Biochemist: Which surface of the target, phosphopantetheine adenylyltransferase from Mycoplasmatota, does this 64-residue minibinder cover?

The target sequence is: MRKAIYAGSFDPLHNGHKNVIQKALKIVDELIIVVSQNPDKNNLKNIEERFEHVKKIYQNNSKITVICNKDDLIGNIAKKMNVKLLIRSARNDLDYKVELDIAAGNNQVYPGLETILIIPDYEMIGISSTLIRHKKALEK

The starting binder is: MSERLKIRRKLRRKMIKELYKRLKELRRRIRETEEDSEEYKRLIEERRETIIELAAPLYKAYGF

Here is the predicted structure of the unmutated complex.
């Protein structure tokens, strides 16, 4: 039985994230979605609201567990849960370069923790939570 | 975006730059240090700590 963690701010959860989750479930049997605090991106909703939103979307999927993370390293969470796979995503070469260093850090925190990079479908690479939040900030 | 958020993001990017600078210097020092020395062991641990320290701010600043 293979478990993985998929962590993000999900501020908000968008179709790019959902696409990655769908693909991850083709590789693993169980997915733990970790809704993380991100003060740099949290303009629209607090972490409890984002957690409840994600939980509601996946509440009927028995393969998915949603948890909240205010301030812990993802590698530490993986270690505490004895989960040895971390799902991340990269849309382009800039994402990929950053993800290599994130993966290295998480592996150092928990040796044996491996990161799988899932590539979203081509139509998803233009989606970002930052753009969505910017559009919301412009609404009256 | 709020002025507070702009300042926070700028500070985070600055912290990331400083961590990469530290990592680059550590890599150089490691290459120049005897592998069996106590300094080498200390530098390897410092590199490990820097790699760990870098993950969260990268995720916050650039995570998809």
């Amino acid at each position: 039985m293979r478990k993985a963690i998929y962590a993000g701010s999900f501020d908000p959860l968008h179709n790019g994230h959902k696409n990655v989750i769908q693909k991850a479930l083709k590789i693993v049997d169980e997915l733990i979605i970790v809704v993380s605090q991100n003060p740099d991106k949290n303009n629209l909703k607090n972490i409890e609201e984002r957690f409840e939103h994600v939980k509601k979307i996946y509440q009927n999927n028995s393969k998915i567990t949603v948890i909240c993370n205010k301030d812990d390293l993802i590698g530490n969470i993986a270690k505490k849960m004895n989960v040895k796979l971390l799902i991340r995503s990269a849309r382009n070469d800039l994402d990929y370069k950053v993800e290599l260093d994130i993966a290295a850090g998480n592996n150092q925190v928990y040796p044996g923790l491996e990161t799988i990079l899932i590539i979203p479908d081509y139509e998803m690479i233009g989606i970002s939570s930052t753009l969505i939040r910017h559009k919301k900030a412009l609404e009256k | 975006m709020s002025e507070r958020l702009k300042i926070r993001r700028k500070l985070r990017r600055k912290m990331i730059k400083e961590l990469y600078k530290r990592l680059k210097e550590l890599r150089r020092r490691i290459r120049e240090t005897e592998e069996d020395s106590e300094e080498y062991k200390r530098l390897i641990e410092e590199r490990r700590e820097t790699i760990i320290e870098l993950a969260a701010p990268l995720y916050k600043a650039y995570g998809f």

Structural biologist: The binder's first helix meets the target loop around P39 and D40. Its second lies along the target helix from V98 to V109 and reaches strand residues G8 and R88. All structures and binding effects discussed here are computed, not measured.

Biochemist: What happens with the binder mutations R8L/R48I/L58I/Y59F?

Structural biologist: They are predicted to weaken binding greatly. Originally, binder R8, R48 and Y59 hydrogen-bond to the backbones of target P39, Q108 and G8, respectively, while binder L58 rests against the target helix. The replacement side chains cannot make those bonds, which may explain why the variant has no reliable placement.

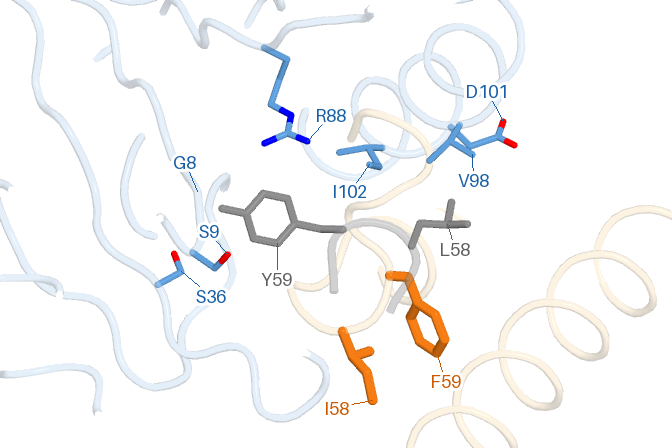
Y59F/L58I overlaid on the earlier pose near target G8, R88 and I102, with old side chains gray, new ones orange and target residues blue. In every panel, a dashed line is a polar contact in that particular model; the text goes by what most predictions agree on, which may be fewer bonds.

Biochemist: And R9H/I52L/A55E/Y59A?

Structural biologist: The modelled interface deteriorates sharply, leaving no trustworthy pose. Binder R9 had touched target D40, and binder I52 target Q108 and V109. Glutamate may crowd target G105, while alanine removes the ring lying against target G8 and R88, but no single mutation can be blamed.

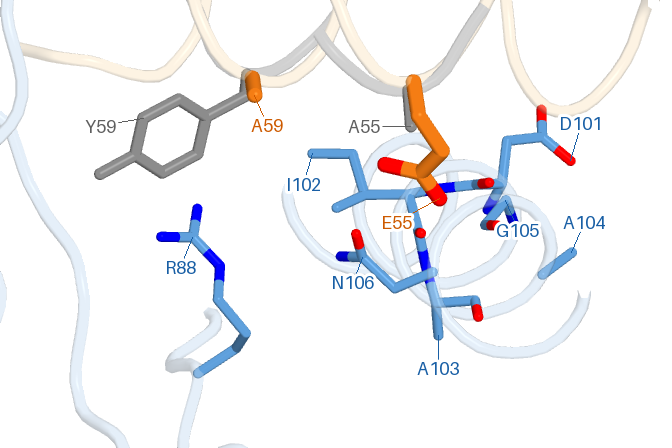
Y59A/A55E overlaid on the earlier pose near target R88, I102 and G105.

Biochemist: What about R9Q/F64N?

Structural biologist: That pair is expected to hurt badly. It removes a positive charge beside target D40 and the terminal ring that met target H14, S89 and R91. Without a dependable pose, the cause stays open.

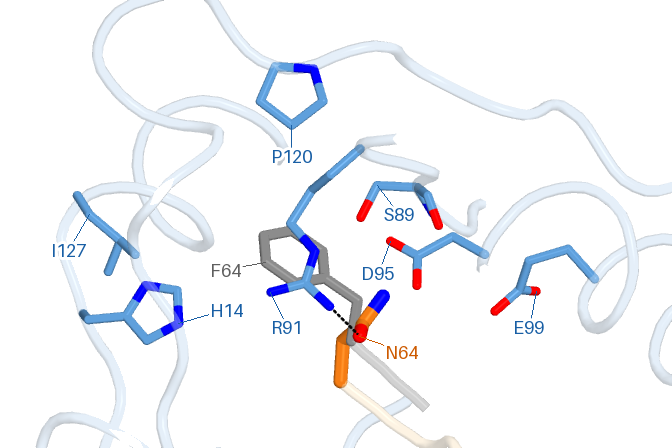
F64N with target H14, S89 and R91.

Biochemist: How does A55G, in the second helix, fare alone?

Structural biologist: It is expected to reduce affinity greatly, so the start remains the working design. Binder A55 sits against target G105, whereas the variant cannot be placed with confidence. Glycine lacks the methyl group and makes helices more flexible, perhaps more than this interface can tolerate.

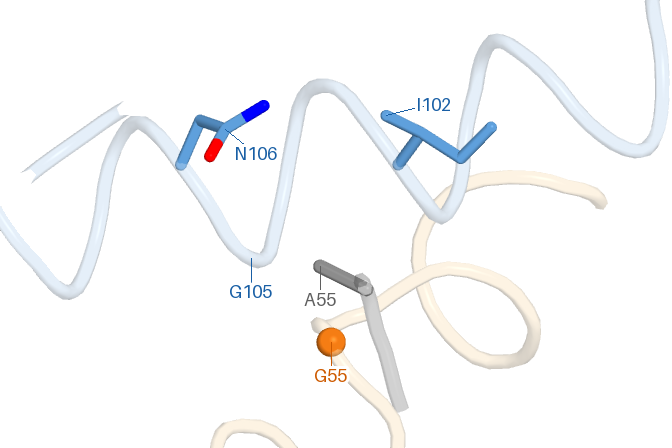
A55G overlaid on the earlier pose near target I102, G105 and N106.

Biochemist: What does P57A/Y59W do in that helix?

Structural biologist: The modelled interface improves greatly, and this becomes the working design. Tryptophan gives up tyrosine's hydrogen bond to target G8 and contact with target S36, but still touches target G8 and R88 and adds A7 and I102. The larger ring may fill this site better. Neither residue at binder position 57 steadily touches the target, though removing proline could regularize the helix. Binder L54 and A55 gain contacts, while binder F64 leaves target H14 and S89. Either mutation could be responsible.

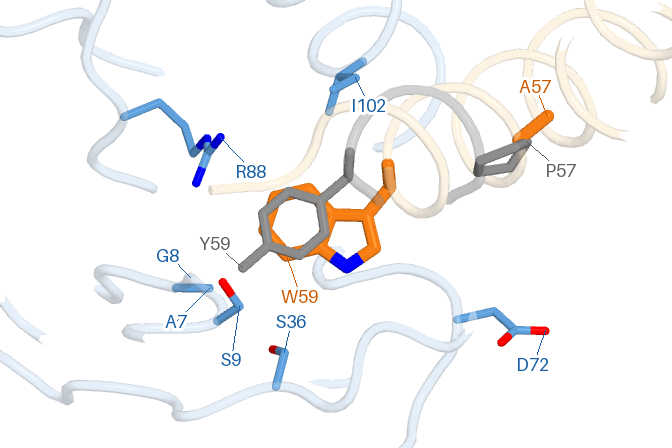
Y59W/P57A with target A7, G8, R88 and I102.

Biochemist: And F64G, at the binder's tail?

Structural biologist: It is predicted to strengthen binding and is carried forward. The ring's contact with target D95 goes, but glycine keeps the backbone hydrogen bond to target S9 and adds another. Binder G63 switches its hydrogen bond from target N38 to R88. A flexible tail probably presents its backbone more easily.

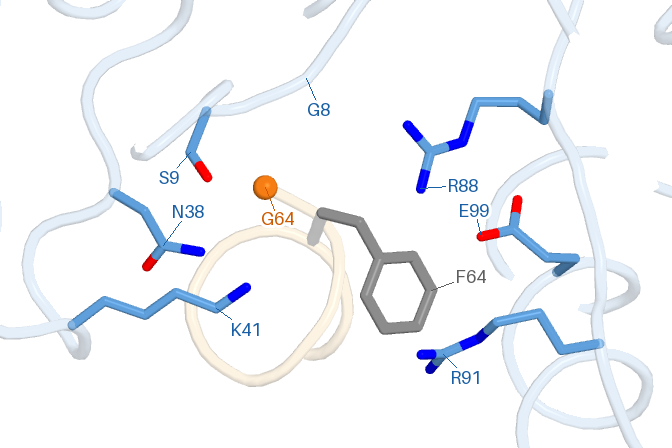
F64G with target S9, N38, K41 and R88.

Biochemist: What comes of R8I/R48H?

Structural biologist: A large loss of affinity is expected. Binder I8 only grazes target D40, where arginine lay against both P39 and D40, and binder H48 still touches target Q108. Both arginines' hydrogen bonds to the target backbone disappear, a plausible cause.

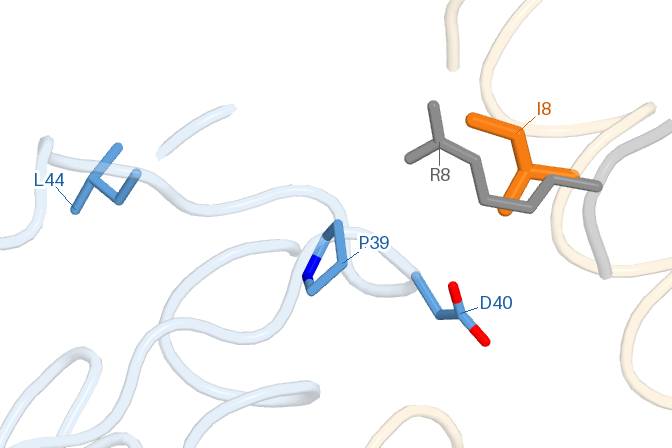
R8I with target P39 and D40.

Biochemist: How about L5F/I51M/A56S/L58A?

Structural biologist: The modelled interface deteriorates markedly. Binder L5 had nestled against target D40 and N42, but phenylalanine hardly reaches D40. Binder A58 loses most of leucine's packing against target D101 and I102. Binder M51 keeps target A104 and adds Q108, while position 56 remains marginal at target L73. Lost packing at binder positions 5 and 58 seems the likeliest explanation.

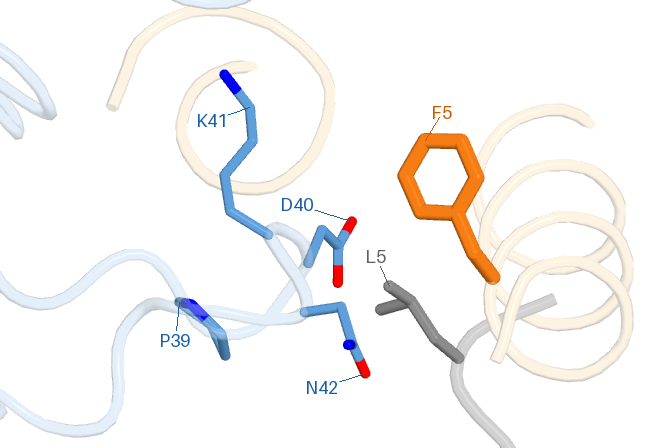
L5F with target D40 and N42.

Biochemist: What about R4S/K14Q/E32Q/K60L?

Structural biologist: Together they are expected to enhance affinity, and all four join the working design. The three first-helix positions make no lasting target contact before or after. Binder L60 keeps the backbone hydrogen bond to target N38 and now also packs against it, while binder G64 gains hydrogen bonds to target N38 and K41. That suggests a better-seated tail, although no mutation's contribution is isolated.

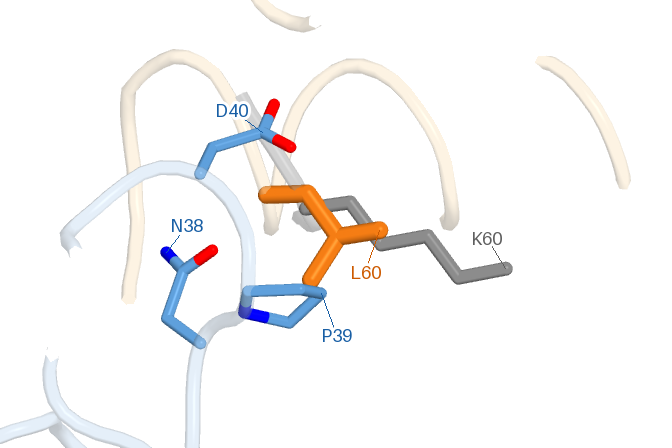
K60L with target N38, P39 and D40.

Biochemist: What does A55G do in this working design?

Structural biologist: Predicted binding is essentially unchanged, and alanine stays. Its packing against target I102 and G105 fades to glancing contact with glycine. The mutations adopted since the start may let the interface absorb a loss that was previously severe.

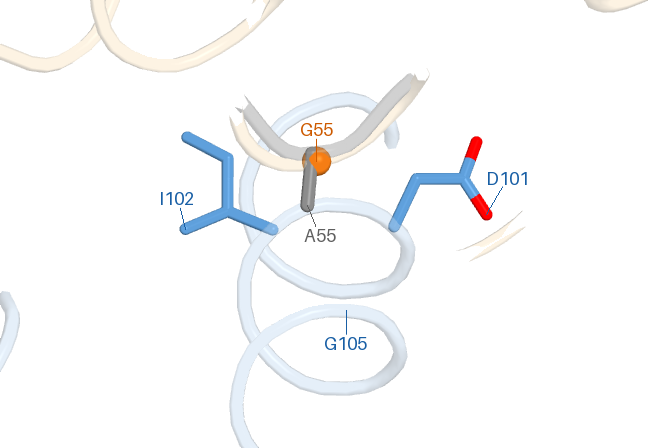
A55G with target D101, I102 and G105.

Biochemist: And R8D, in the first helix?

Structural biologist: It is expected to hurt. Arginine's contacts with target P39 and D40 vanish, and binder G64 loses its bond to target N38, although binder L60 picks up target P39. Aspartate is shorter and might also be repelled by target D40.

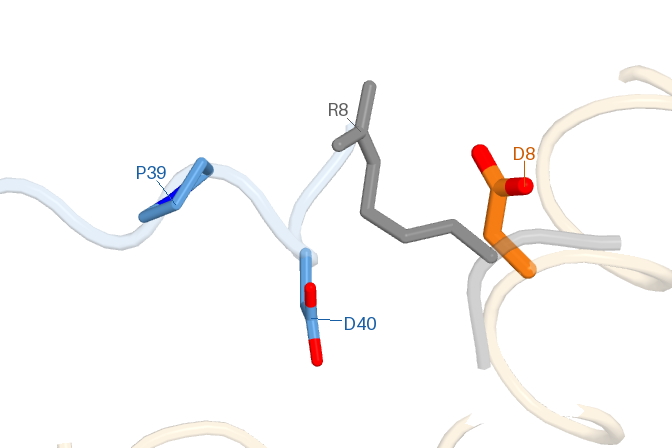
R8D with target P39 and D40.

Biochemist: How does R8Y fare?

Structural biologist: It is predicted to weaken binding too. Tyrosine makes no steady target contact, and binder L60 stops packing against target N38. Since a neutral residue also falls short, losing arginine's flexible, positively charged reach explains both variants better than repulsion alone.

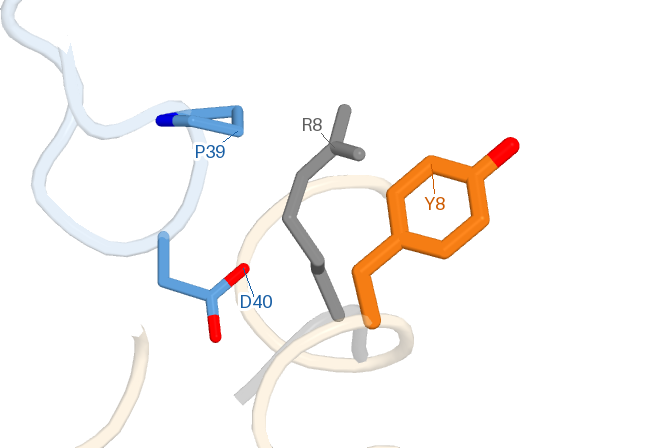
R8Y with target P39 and D40.

Biochemist: What happens with I52L/A55L, in the second helix?

Structural biologist: That variant is expected to reduce affinity substantially. Binder L55 adds target L73 and N106 to alanine's contacts, but binder L52 only brushes target Q108 and V109, where isoleucine packed well. Binder I51 also loses target A104. Extra bulk opposite target G105 may push the helices apart, though I52L could contribute.

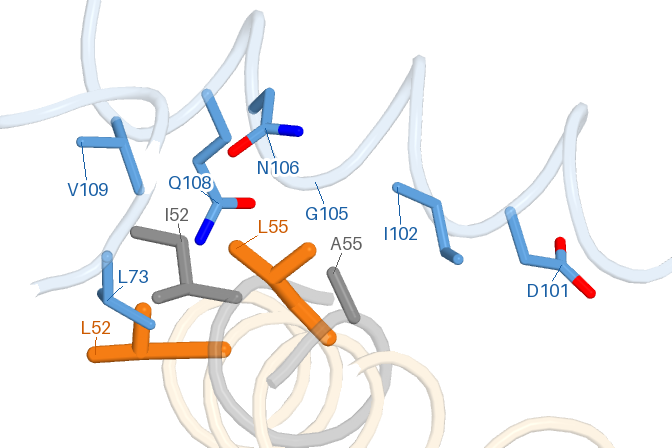
A55L/I52L with target L73, G105, Q108 and V109.

Biochemist: And E3P, near the binder's amino terminus?

Structural biologist: The modelled interface holds about level, and the mutation is not kept. Neither residue steadily touches the target, and proline is often tolerated in a helix's first turn. Binder L5 gains contact with target K41 without evident benefit.

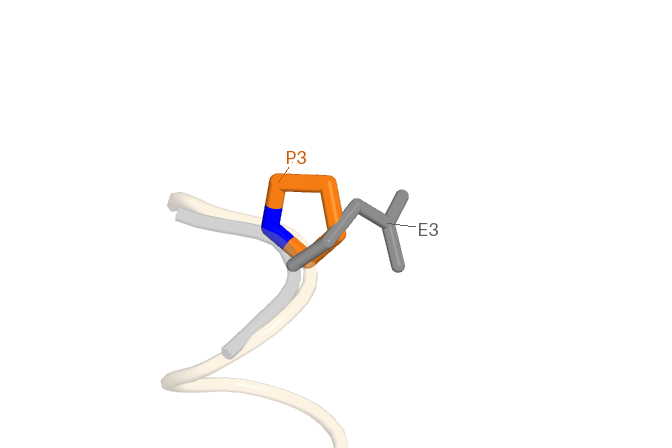
E3P, with no target residue close enough to draw.

Biochemist: What about Y62F, late in the second helix?

Structural biologist: It is expected to make little difference, so tyrosine stays. Both rings rest against target V98, suggesting that the hydroxyl is dispensable.

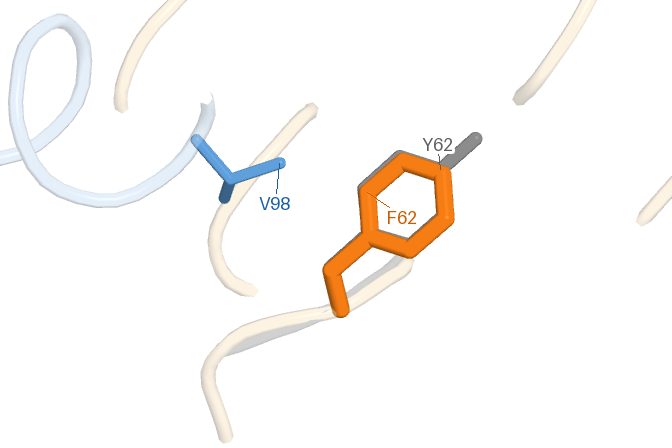
Y62F with target V98.

Biochemist: And Y20R, in the first helix?

Structural biologist: Expected affinity is about the same, and the working design stands. Tyrosine's hydrogen bond and packing with target D101 give way to a salt bridge, apparently an even trade.

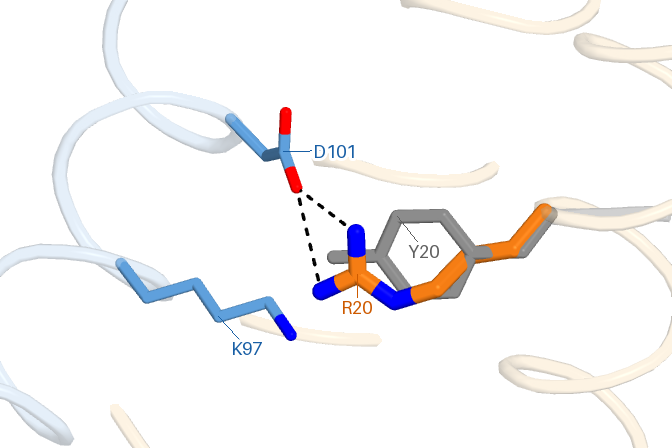
Y20R with target K97 and D101.

Biochemist: Which design is best overall?

Structural biologist: The one carrying R4S/K14Q/E32Q/P57A/Y59W/K60L/F64G, which has a confidently modelled interface and is predicted to bind far better than the start.

Its sequence is: MSESLKIRRKLRRQMIKELYKRLKELRRRIRQTEEDSEEYKRLIEERRETIIELAAALWLAYGG

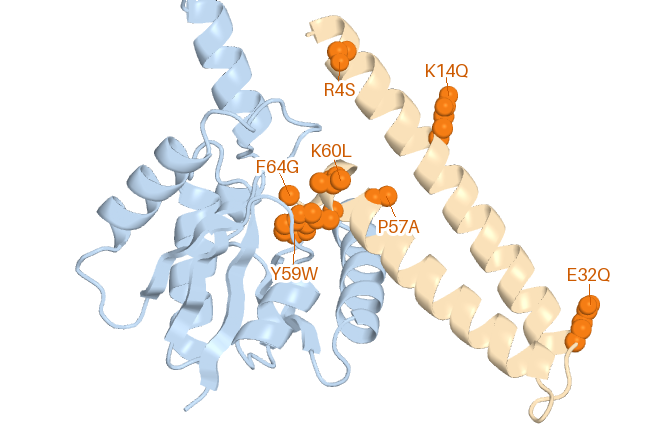
The final complex, with the target pale blue, the binder pale orange and side chains that differ from the start as orange spheres.

Biochemist: So what does this target want from a binder?

Structural biologist: The predictions favor a hydrophobic face, binder I51, I52, L54, A55 and L58, along the target helix, with little bulk opposite target G105. They favor tryptophan at binder position 59, adopted together with alanine at 57, reaching target A7, G8, I74, R88 and I102. Binder L60 and a glycine tail offer backbone hydrogen bonds to target S9, N38, K41 and R88.

Around that core, binder R8, R9 and R12 engage the target's D40 loop, R12 through a salt bridge, and binder R48 bonds to the backbone of target Q108. Binder position 20 accepts tyrosine or arginine, and 62 tyrosine or phenylalanine. The predictions argue against replacing binder R8 and show that glycine at 55 is risky in some backgrounds. Less certainly, because those mutations came in groups, they disfavor enlarging binder position 55, shrinking 58 or 59, and replacing L5 or R48.